Our target is a DUF1877 domain-containing protein from Micromonosporaceae.

Target sequence: MGMTFIGRRLSDDQLRALRDNPGLAPDLVYTRPVEPELDLDKSWHGIHFLLTGSAWETTPGAGESILGGRPIGPEGDYGPARLLDADTVRAVAAGLDAVDADTLRARFDPDAMTENTIYPMVWDGGDEEFNDYLLPYVDELRRFYRAAATTGQAVLVAVT

Starting binder: ESLKERLERIFERYEREHGRISDDEFRELYLELLMAAFMRLQNRFSEHGQRGFGRGGDMNMEEFEEFLEEHLPPEELDEIFDRFEERLRRR

The two are predicted to dock like this:
């Protein structure tokens, strides 16, 4: 059990409805029967740190993929959902395509991640933690944003 | 009392009913609580025209705890702890 990052693409009708009524955000991203299109499990904070070097600050492009966008709708247990518009999605997708695994591996620093309070705590698994947990989820994140950018869609993300 | 002391009492009650929580589980759950509080603060600062938590990424755990205690209203901390204990009991 823990804090899980989820997301989905928004159709034009869904985006319009959400902007007209921000209260729909929970229904669109985590209320049943809607299944998320992206589920990063607990990897989101580690991935954010690898992309940005910061626990909570964003950077342009790839560094907006997890904690970017603007808050919309009611507070959940871990803050409100966040909306990334189509232009931001395209920039994020391009940024994620440009970062490679060797660059991310070079940034994987268990001591720094522990010192900066990166969820979910245990980073001392060494290369296996990066190779078998973080990197596959980066690949899923990249695929999600690429698909959204290809269709010109906004996305809605949340920690749940 | 401190955030850590409050959480310890919650876990003491939980452990009496469900058995001991490992040190790793305790650390993860404690961080989850702190992150819930921090993400609520992030939205509040944005609403008041302050930049987000630019220095949030530079804080160790103790500094993070102090920051949360300083900036969150006591009644909101109470709500967060109540929600947390409710989720814990459903495990």
């Amino acid at each position: 059990m823990g804090m899980t990052f989820i997301g989905r693409r928004l159709s034009d009708d869904q985006l319009r409805a959400l902007r007209d009524n921000p209260g729909l955000a929970p229904d669109l991203v985590y209320t049943r029967p809607v299944e998320p299109e992206l589920d990063l499990d607990k990897s989101w904070h580690g991935i954010h740190f690898l992309l940005t070097g910061s626990a909570w600050e964003t950077t342009p492009g790839a560094g907006e993929s997890i904690l970017g966008g603007r808050p919309i709708g009611p507070e959940g247990d871990y803050g409100p959902a966040r909306l990334l518009d189509a232009d931001t999605v395209r920039a994020v997708a391009a940024g994620l395509d440009a970062v490679d695994a060797d660059t991310l591996r070079a940034r994987f620093d268990p001591d720094a991640m522990t010192e900066n309070t990166i969820y979910p705590m245990v980073w001392d698994g060494g290369d296996e933690e990066f190779n078998d947990y973080l990197l596959p989820y980066v690949d899923e994140l990249r695929r999600f944003y690429r698909a959204a950018a290809t269709t010109g869609q906004a996305v809605l993300v949340a920690v749940t | 009392e401190s955030l850590k002391e409050r959480l310890e009492r919650i876990f003491e009650r939980y452990e009496r009913e469900h058995g001991r929580i490992s040190d790793d589980e305790f650390r993860e759950l404690y961080l989850e609580l702190l992150m819930a509080a921090f993400m609520r603060l992030q939205n509040r600062f944005s609403e008041h025209g302050q930049r987000g938590f630019g220095r949030g990424g530079d804080m160790n755990m103790e500094e993070f705890e102090e920051f949360l205690e300083e900036h969150l209203p006591p009644e909101e901390l109470d709500e967060i702890f109540d929600r947390f204990e409710e989720r814990l009991r459903r495990r």

Every structure and binding outcome here is a computed prediction, and none comes from an assay.

## Step 1: M35->Q and N60->H

We begin in the binder's second helix, where M35 rests against the target's M3, H45, W56 and T117. It becomes glutamine, while N60, a loop residue grazing the target's E115 and T117, becomes histidine.

Predicted binding by this variant falls far behind that of the starting design, which remains the current lead. The model cannot place the variant reliably, so we have no new contacts to read. A polar amide may suit that largely greasy patch poorly, though the histidine could share the blame.

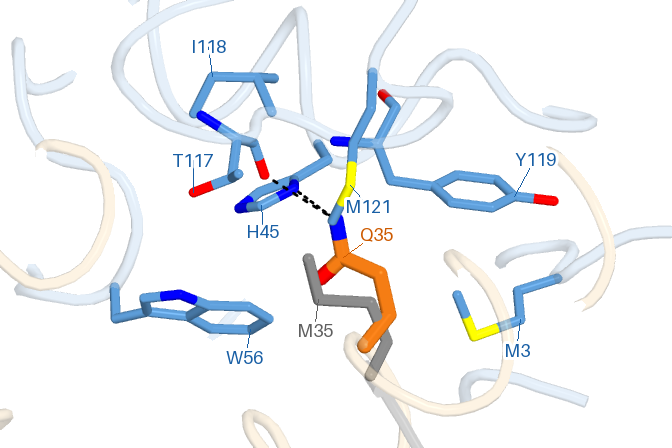
M35->Q beside the target's M3, H45, W56 and T117, with the old side chain in gray, the new one in orange and target residues in blue. Each close-up shows one of several predicted models, with close polar atoms joined by dashes; some don't hold up in repeat predictions, and the text doesn't count them.

## Step 2: Q42->F and D58->Y

Next come two aromatic replacements. The binder's Q42, in helix 2, only brushes the target's W56, and its loop residue D58 only brushes N116.

Carrying both, the binder is expected to attach about as firmly as before, so neither is kept. F42 lies against the target's W56 and L67, and Y58 against E115 and N116. Meanwhile, the binder's M35 loses the target's H45, and its M61 loses T117. The gains and losses may simply cancel.

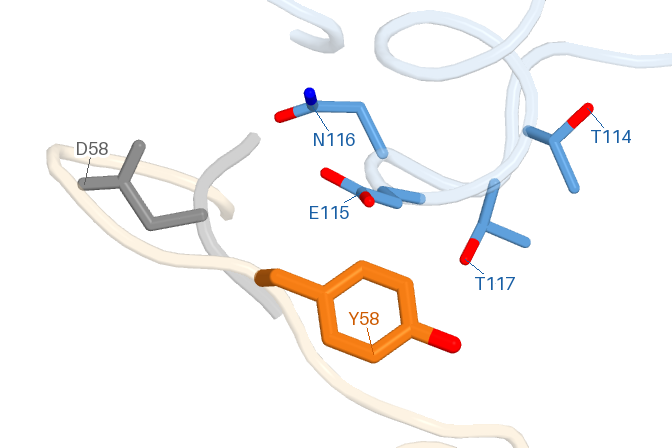
D58->Y near the target's E115, N116 and T117.

## Step 3: M59->F and R91->N

The binder's loop residue M59 makes a backbone hydrogen bond to the target's T117. R91, at the very end of the binder, leans on the target's M1.

By the model's reckoning, this variant is about as good a binder as the current lead, which stays. F59 presses against T117 in place of the hydrogen bond, and N91 hardly reaches M1. The whole binder shifts, gaining contacts through its M35, M39 and Q42 while losing some through L31 and M35. It looks like an even trade.

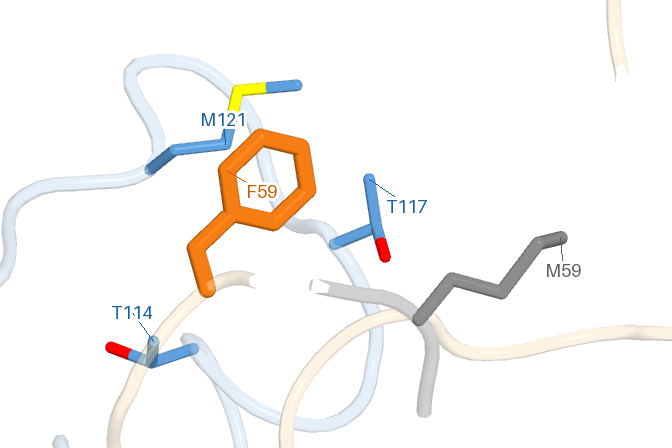
M59->F near the target's T114, T117 and M121, with the old binder laid onto the new pose.

## Step 4: M61->P and R87->K

In the binder's helix 3, M61 sits against the target's T117. In helix 4, R87 forms a salt bridge with the target's D77 and a hydrogen bond to Y78.

With these mutations, the modelled binder holds the target less firmly, and we drop them. No trustworthy pose emerges. Lysine keeps the charge but lacks arginine's broad hydrogen-bonding head, and proline restricts the backbone. Either could be responsible.

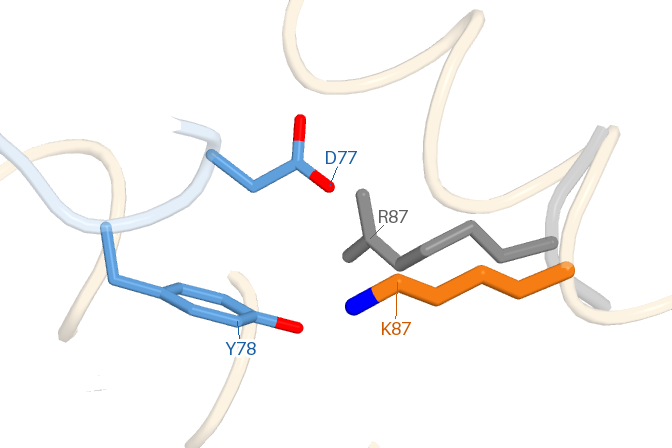
R87->K beside the target's D77 and Y78, with the variant laid onto the earlier design's pose.

## Step 5: D58->G and F64->L

Now two binder side chains shrink. D58 has just that faint contact with the target's N116, while F64, in helix 3, lies against T117.

Versus the current lead, this pair is predicted to bind better, and it takes over. The contacts don't explain why. G58 and L64 only skim N116 and T117, the binder's E32 loses its hydrogen bond to the target's Y78, and its M35 loses H45 and T117. Perhaps glycine lets the loop settle more comfortably, but we cannot separate the two mutations.

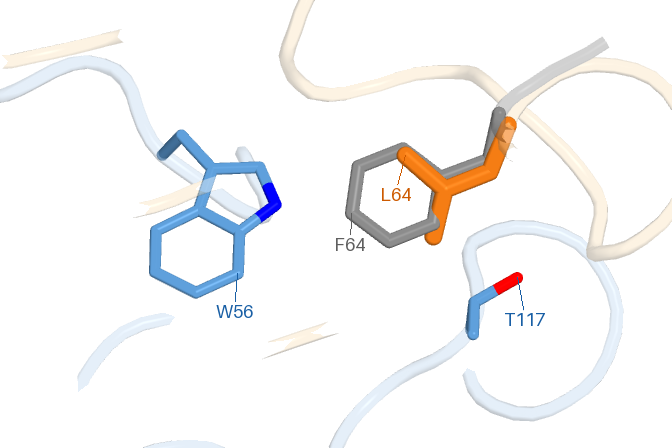
F64->L near the target's W56 and T117.

## Step 6: E32->Y and L64->P

The binder's E32, in helix 2, rests on the target's M3. The newly introduced L64 makes only slight contact with T117.

Computed binding trails that of the current lead by a wide margin, so both are discarded. Y32 lies against the target's M1 and Y78 instead, and P64 has no lasting contact. The binder also loses E28's salt bridge to the target's K42, along with backbone hydrogen bonds from N60 and M61. Proline may distort helix 3, or the bulky tyrosine may unsettle helix 2's fit.

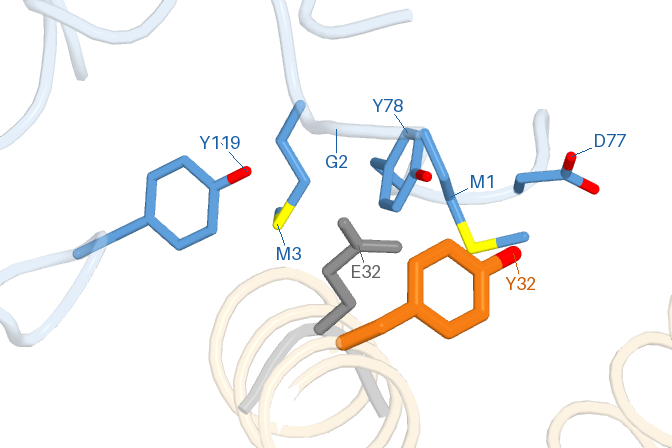
E32->Y among the target's M1, M3, Y78 and Y119.

## Step 7: M59->L and R87->V

The binder's M59 still makes its backbone hydrogen bond to the target's T117. R87 now lies against the target's M1, D77 and Y78, and pairs its charge with D77.

Carrying these two, the binder should attach less firmly, according to the model, and the current lead stands. L59 preserves the backbone bond, but V87 has no consistent contact with the target. Suspicion falls on the loss of arginine: valine offers neither its reach nor its charge, and the earlier lysine variant also fared worse.

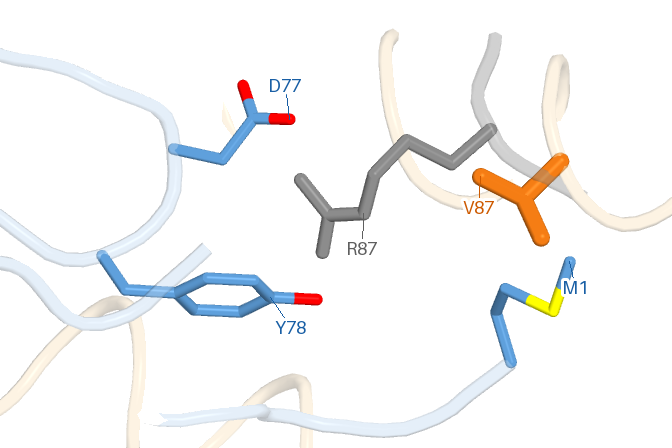
R87->V beside the target's M1, D77 and Y78.

## Step 8: E32->G and N60->L

We return to the binder's E32, which touches the target's M3. We also change N60, whose backbone in the current lead hydrogen-bonds to that of the target's E115.

The model rates this variant a far weaker binder, and we set it aside. G32 scarcely meets M3 and Y78, and L60 loses the backbone bond. The binder's E28 gains a hydrogen bond to the target's Y119, while its R87 leaves M1. Glycine plausibly removes packing and loosens the helix, although the other replacement of N60 also accompanied a large predicted loss.

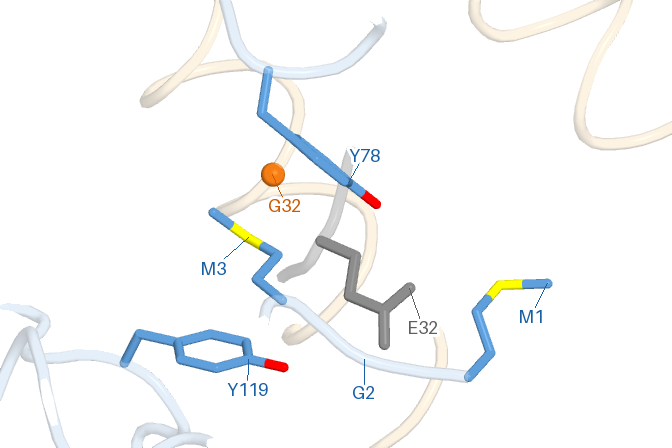
E32->G near the target's M3, Y78 and Y119.

## Step 9: S46->E

Here we have a single mutation. The binder's S46, in helix 2, has no stable contact with the target.

With S46->E, the binder is predicted to hold the target more firmly, and this becomes the current lead. The longer side chain reaches the target's P71 and forms a salt bridge with R82, while the binder's R40 comes to rest against E75. The mutation itself earns the credit, probably because glutamate finds an opposite charge that serine cannot reach.

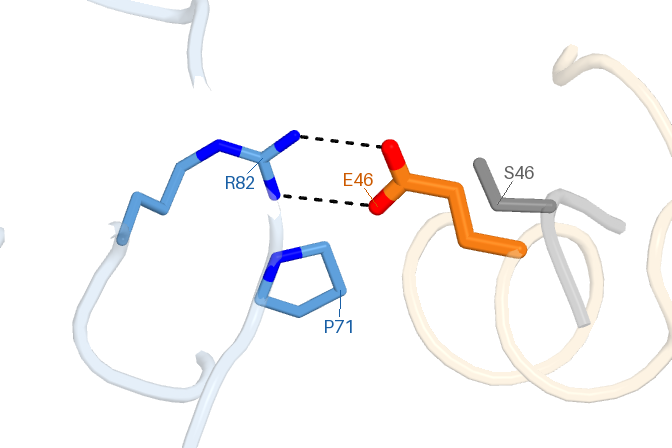
S46->E beside the target's P71 and R82.

## Step 10: M39->F and G57->D

The binder's M39, in helix 2, nestles against the target's W56, Y78 and V159. Its loop residue G57 lightly touches N116.

Versus the current lead, the pair binds better in the model, and we carry both forward. F39 keeps methionine's partners and adds the target's M3, W44 and L67, while D57 remains only loosely in touch with N116. The binder's R40 also forms a salt bridge with the target's E75. A flat ring filling an aromatic, hydrophobic pocket is the likeliest explanation, though it is not tested alone.

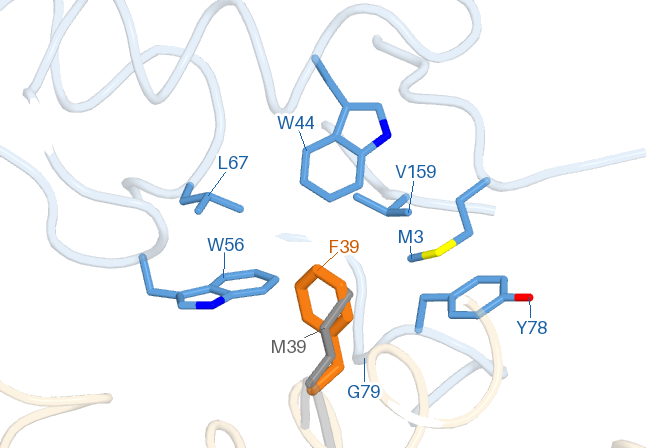
M39->F among the target's M3, W44, W56, L67, Y78 and V159.

## Step 11: R40->M

The binder's R40, next along helix 2, makes that salt bridge with the target's E75. Methionine is also long, but uncharged.

Predicted binding falls short of the current lead's, so arginine stays. M40 makes only glancing contact with E75. New hydrogen bonds from the binder's D57 to the target's S54 and A55 apparently do not compensate, which suggests that the charge pair matters.

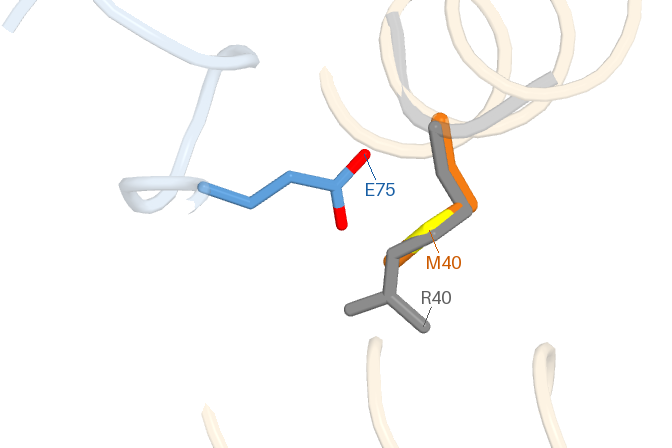
R40->M beside the target's E75.

## Step 12: F39->L and F53->L

Two binder phenylalanines become leucines. F39 occupies the pocket we have just seen, while F53, in the loop, only grazes the target's W56.

Carrying both, the binder is expected to attach much less firmly, and neither is kept. L39 retains only the target's W56 and Y78, L53 makes no dependable contact, and the binder's R40 loses its salt bridge. Leucine probably leaves the pocket underfilled, so being hydrophobic may not be enough. A role for F53 in shaping the loop remains possible.

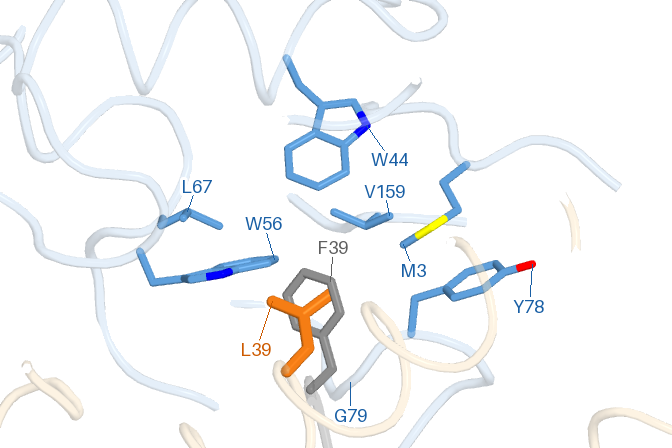
F39->L among the target's M3, W44, W56, L67, Y78 and V159.

## Step 13: E28->L and R91->L

In helix 2, the binder's E28 forms a salt bridge with the target's K42. Its terminal R91 is by now only just touching M1.

By the model's reckoning, the variant is roughly as good a binder as the current lead, which keeps its place. L28 settles against the target's Y119, L91 loses regular contact, and the binder's D57 gains hydrogen bonds to S54 and A55. New packing may offset the missing charge pair, so this salt bridge looks replaceable.

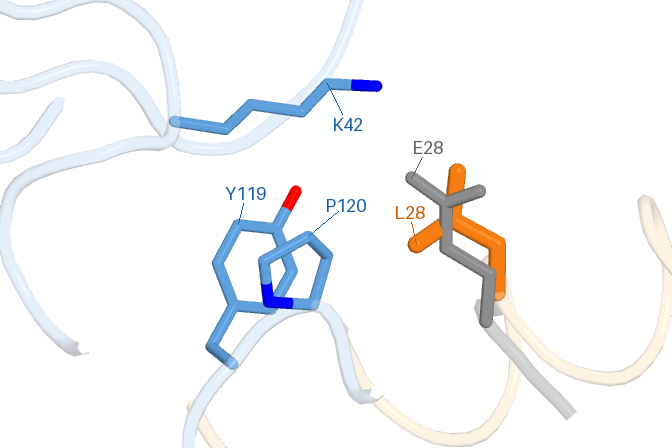
E28->L near the target's K42, Y119 and P120.

## Step 14: M59->L

Now we try M59->L by itself. This binder loop residue meets the target's T117 through a backbone hydrogen bond.

With leucine, the modelled binder holds the target about as firmly, and methionine stays. The bond survives, as we might expect when the backbone makes it, and the binder's D57 gains hydrogen bonds to the target's S54, A55 and W56. This further implicates R87->V in step 7, although the current lead has changed since then.

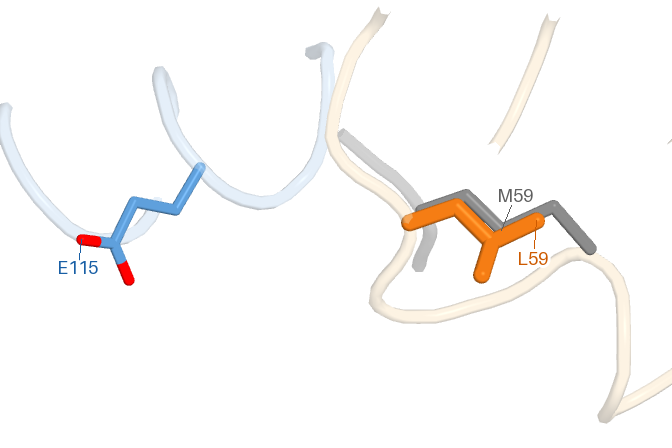
M59->L near the target's E115.

## Step 15: F38->Y and G56->A

The binder's F38, in helix 2, lies against the target's W56. The binder's own G56, in the loop, skims the target's G53, S54, A55 and E57.

Versus the current lead, this pair is predicted to bind better, and both are kept. Y38 still rests on W56, which A56 touches only lightly. The binder's E28 gains packing with the target's Y119 and P120, and its L31 trades P120 for T117, while N60 and M61 lose their backbone hydrogen bonds. The contacts offer no clear explanation, though alanine might steady the loop.

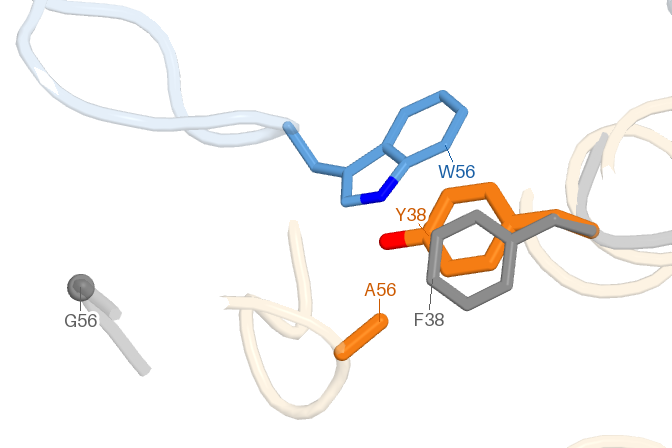
G56->A and F38->Y beside the target's W56, with the old binder laid onto the new pose.

## The resulting design

That last variant is our best overall. It carries F38->Y, M39->F, S46->E, G56->A, G57->D, D58->G and F64->L, and is predicted to bind far better than the starting design, with a confidently modelled interface.

Final binder: ESLKERLERIFERYEREHGRISDDEFRELYLELLMAAYFRLQNRFEEHGQRGFGRADGMNMEELEEFLEEHLPPEELDEIFDRFEERLRRR

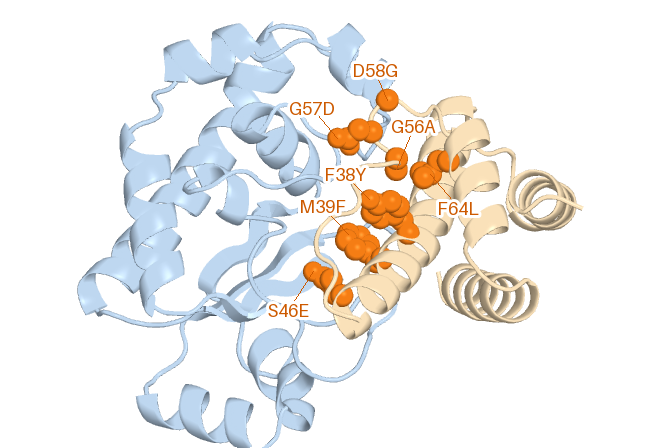
The final complex, with the target in pale blue, the binder in pale orange and the side chains that differ from the start as orange spheres.

## What this target wants

The predictions favor a binder whose helix 2 presents a hydrophobic face: L31 against the target's T117, Y119 and M121, M35 against M3, W44, H45 and W56, and an aromatic ring at 38 against W56. At binder position 39, they favor phenylalanine for the pocket lined by the target's M3, W44, W56, L67, Y78 and V159.

Around that core, they favor matching charges: the binder's E46 with the target's R82, its R40 with E75, and its R83 and R87 with D77. Positions 46 and 40 have the cleanest evidence, because each is changed alone. In the binder's loop, the favored A56, D57 and G58 lie along the target's S54 to W56 and N116, while positions 28, 59 and 91 appear more forgiving.

The predictions argue against removing the charge at binder position 40. Less certainly, because these mutations come in pairs, they warn against glutamine at 35, leucine at 39 or 53, proline in helix 3, and replacing E32, N60 or R87.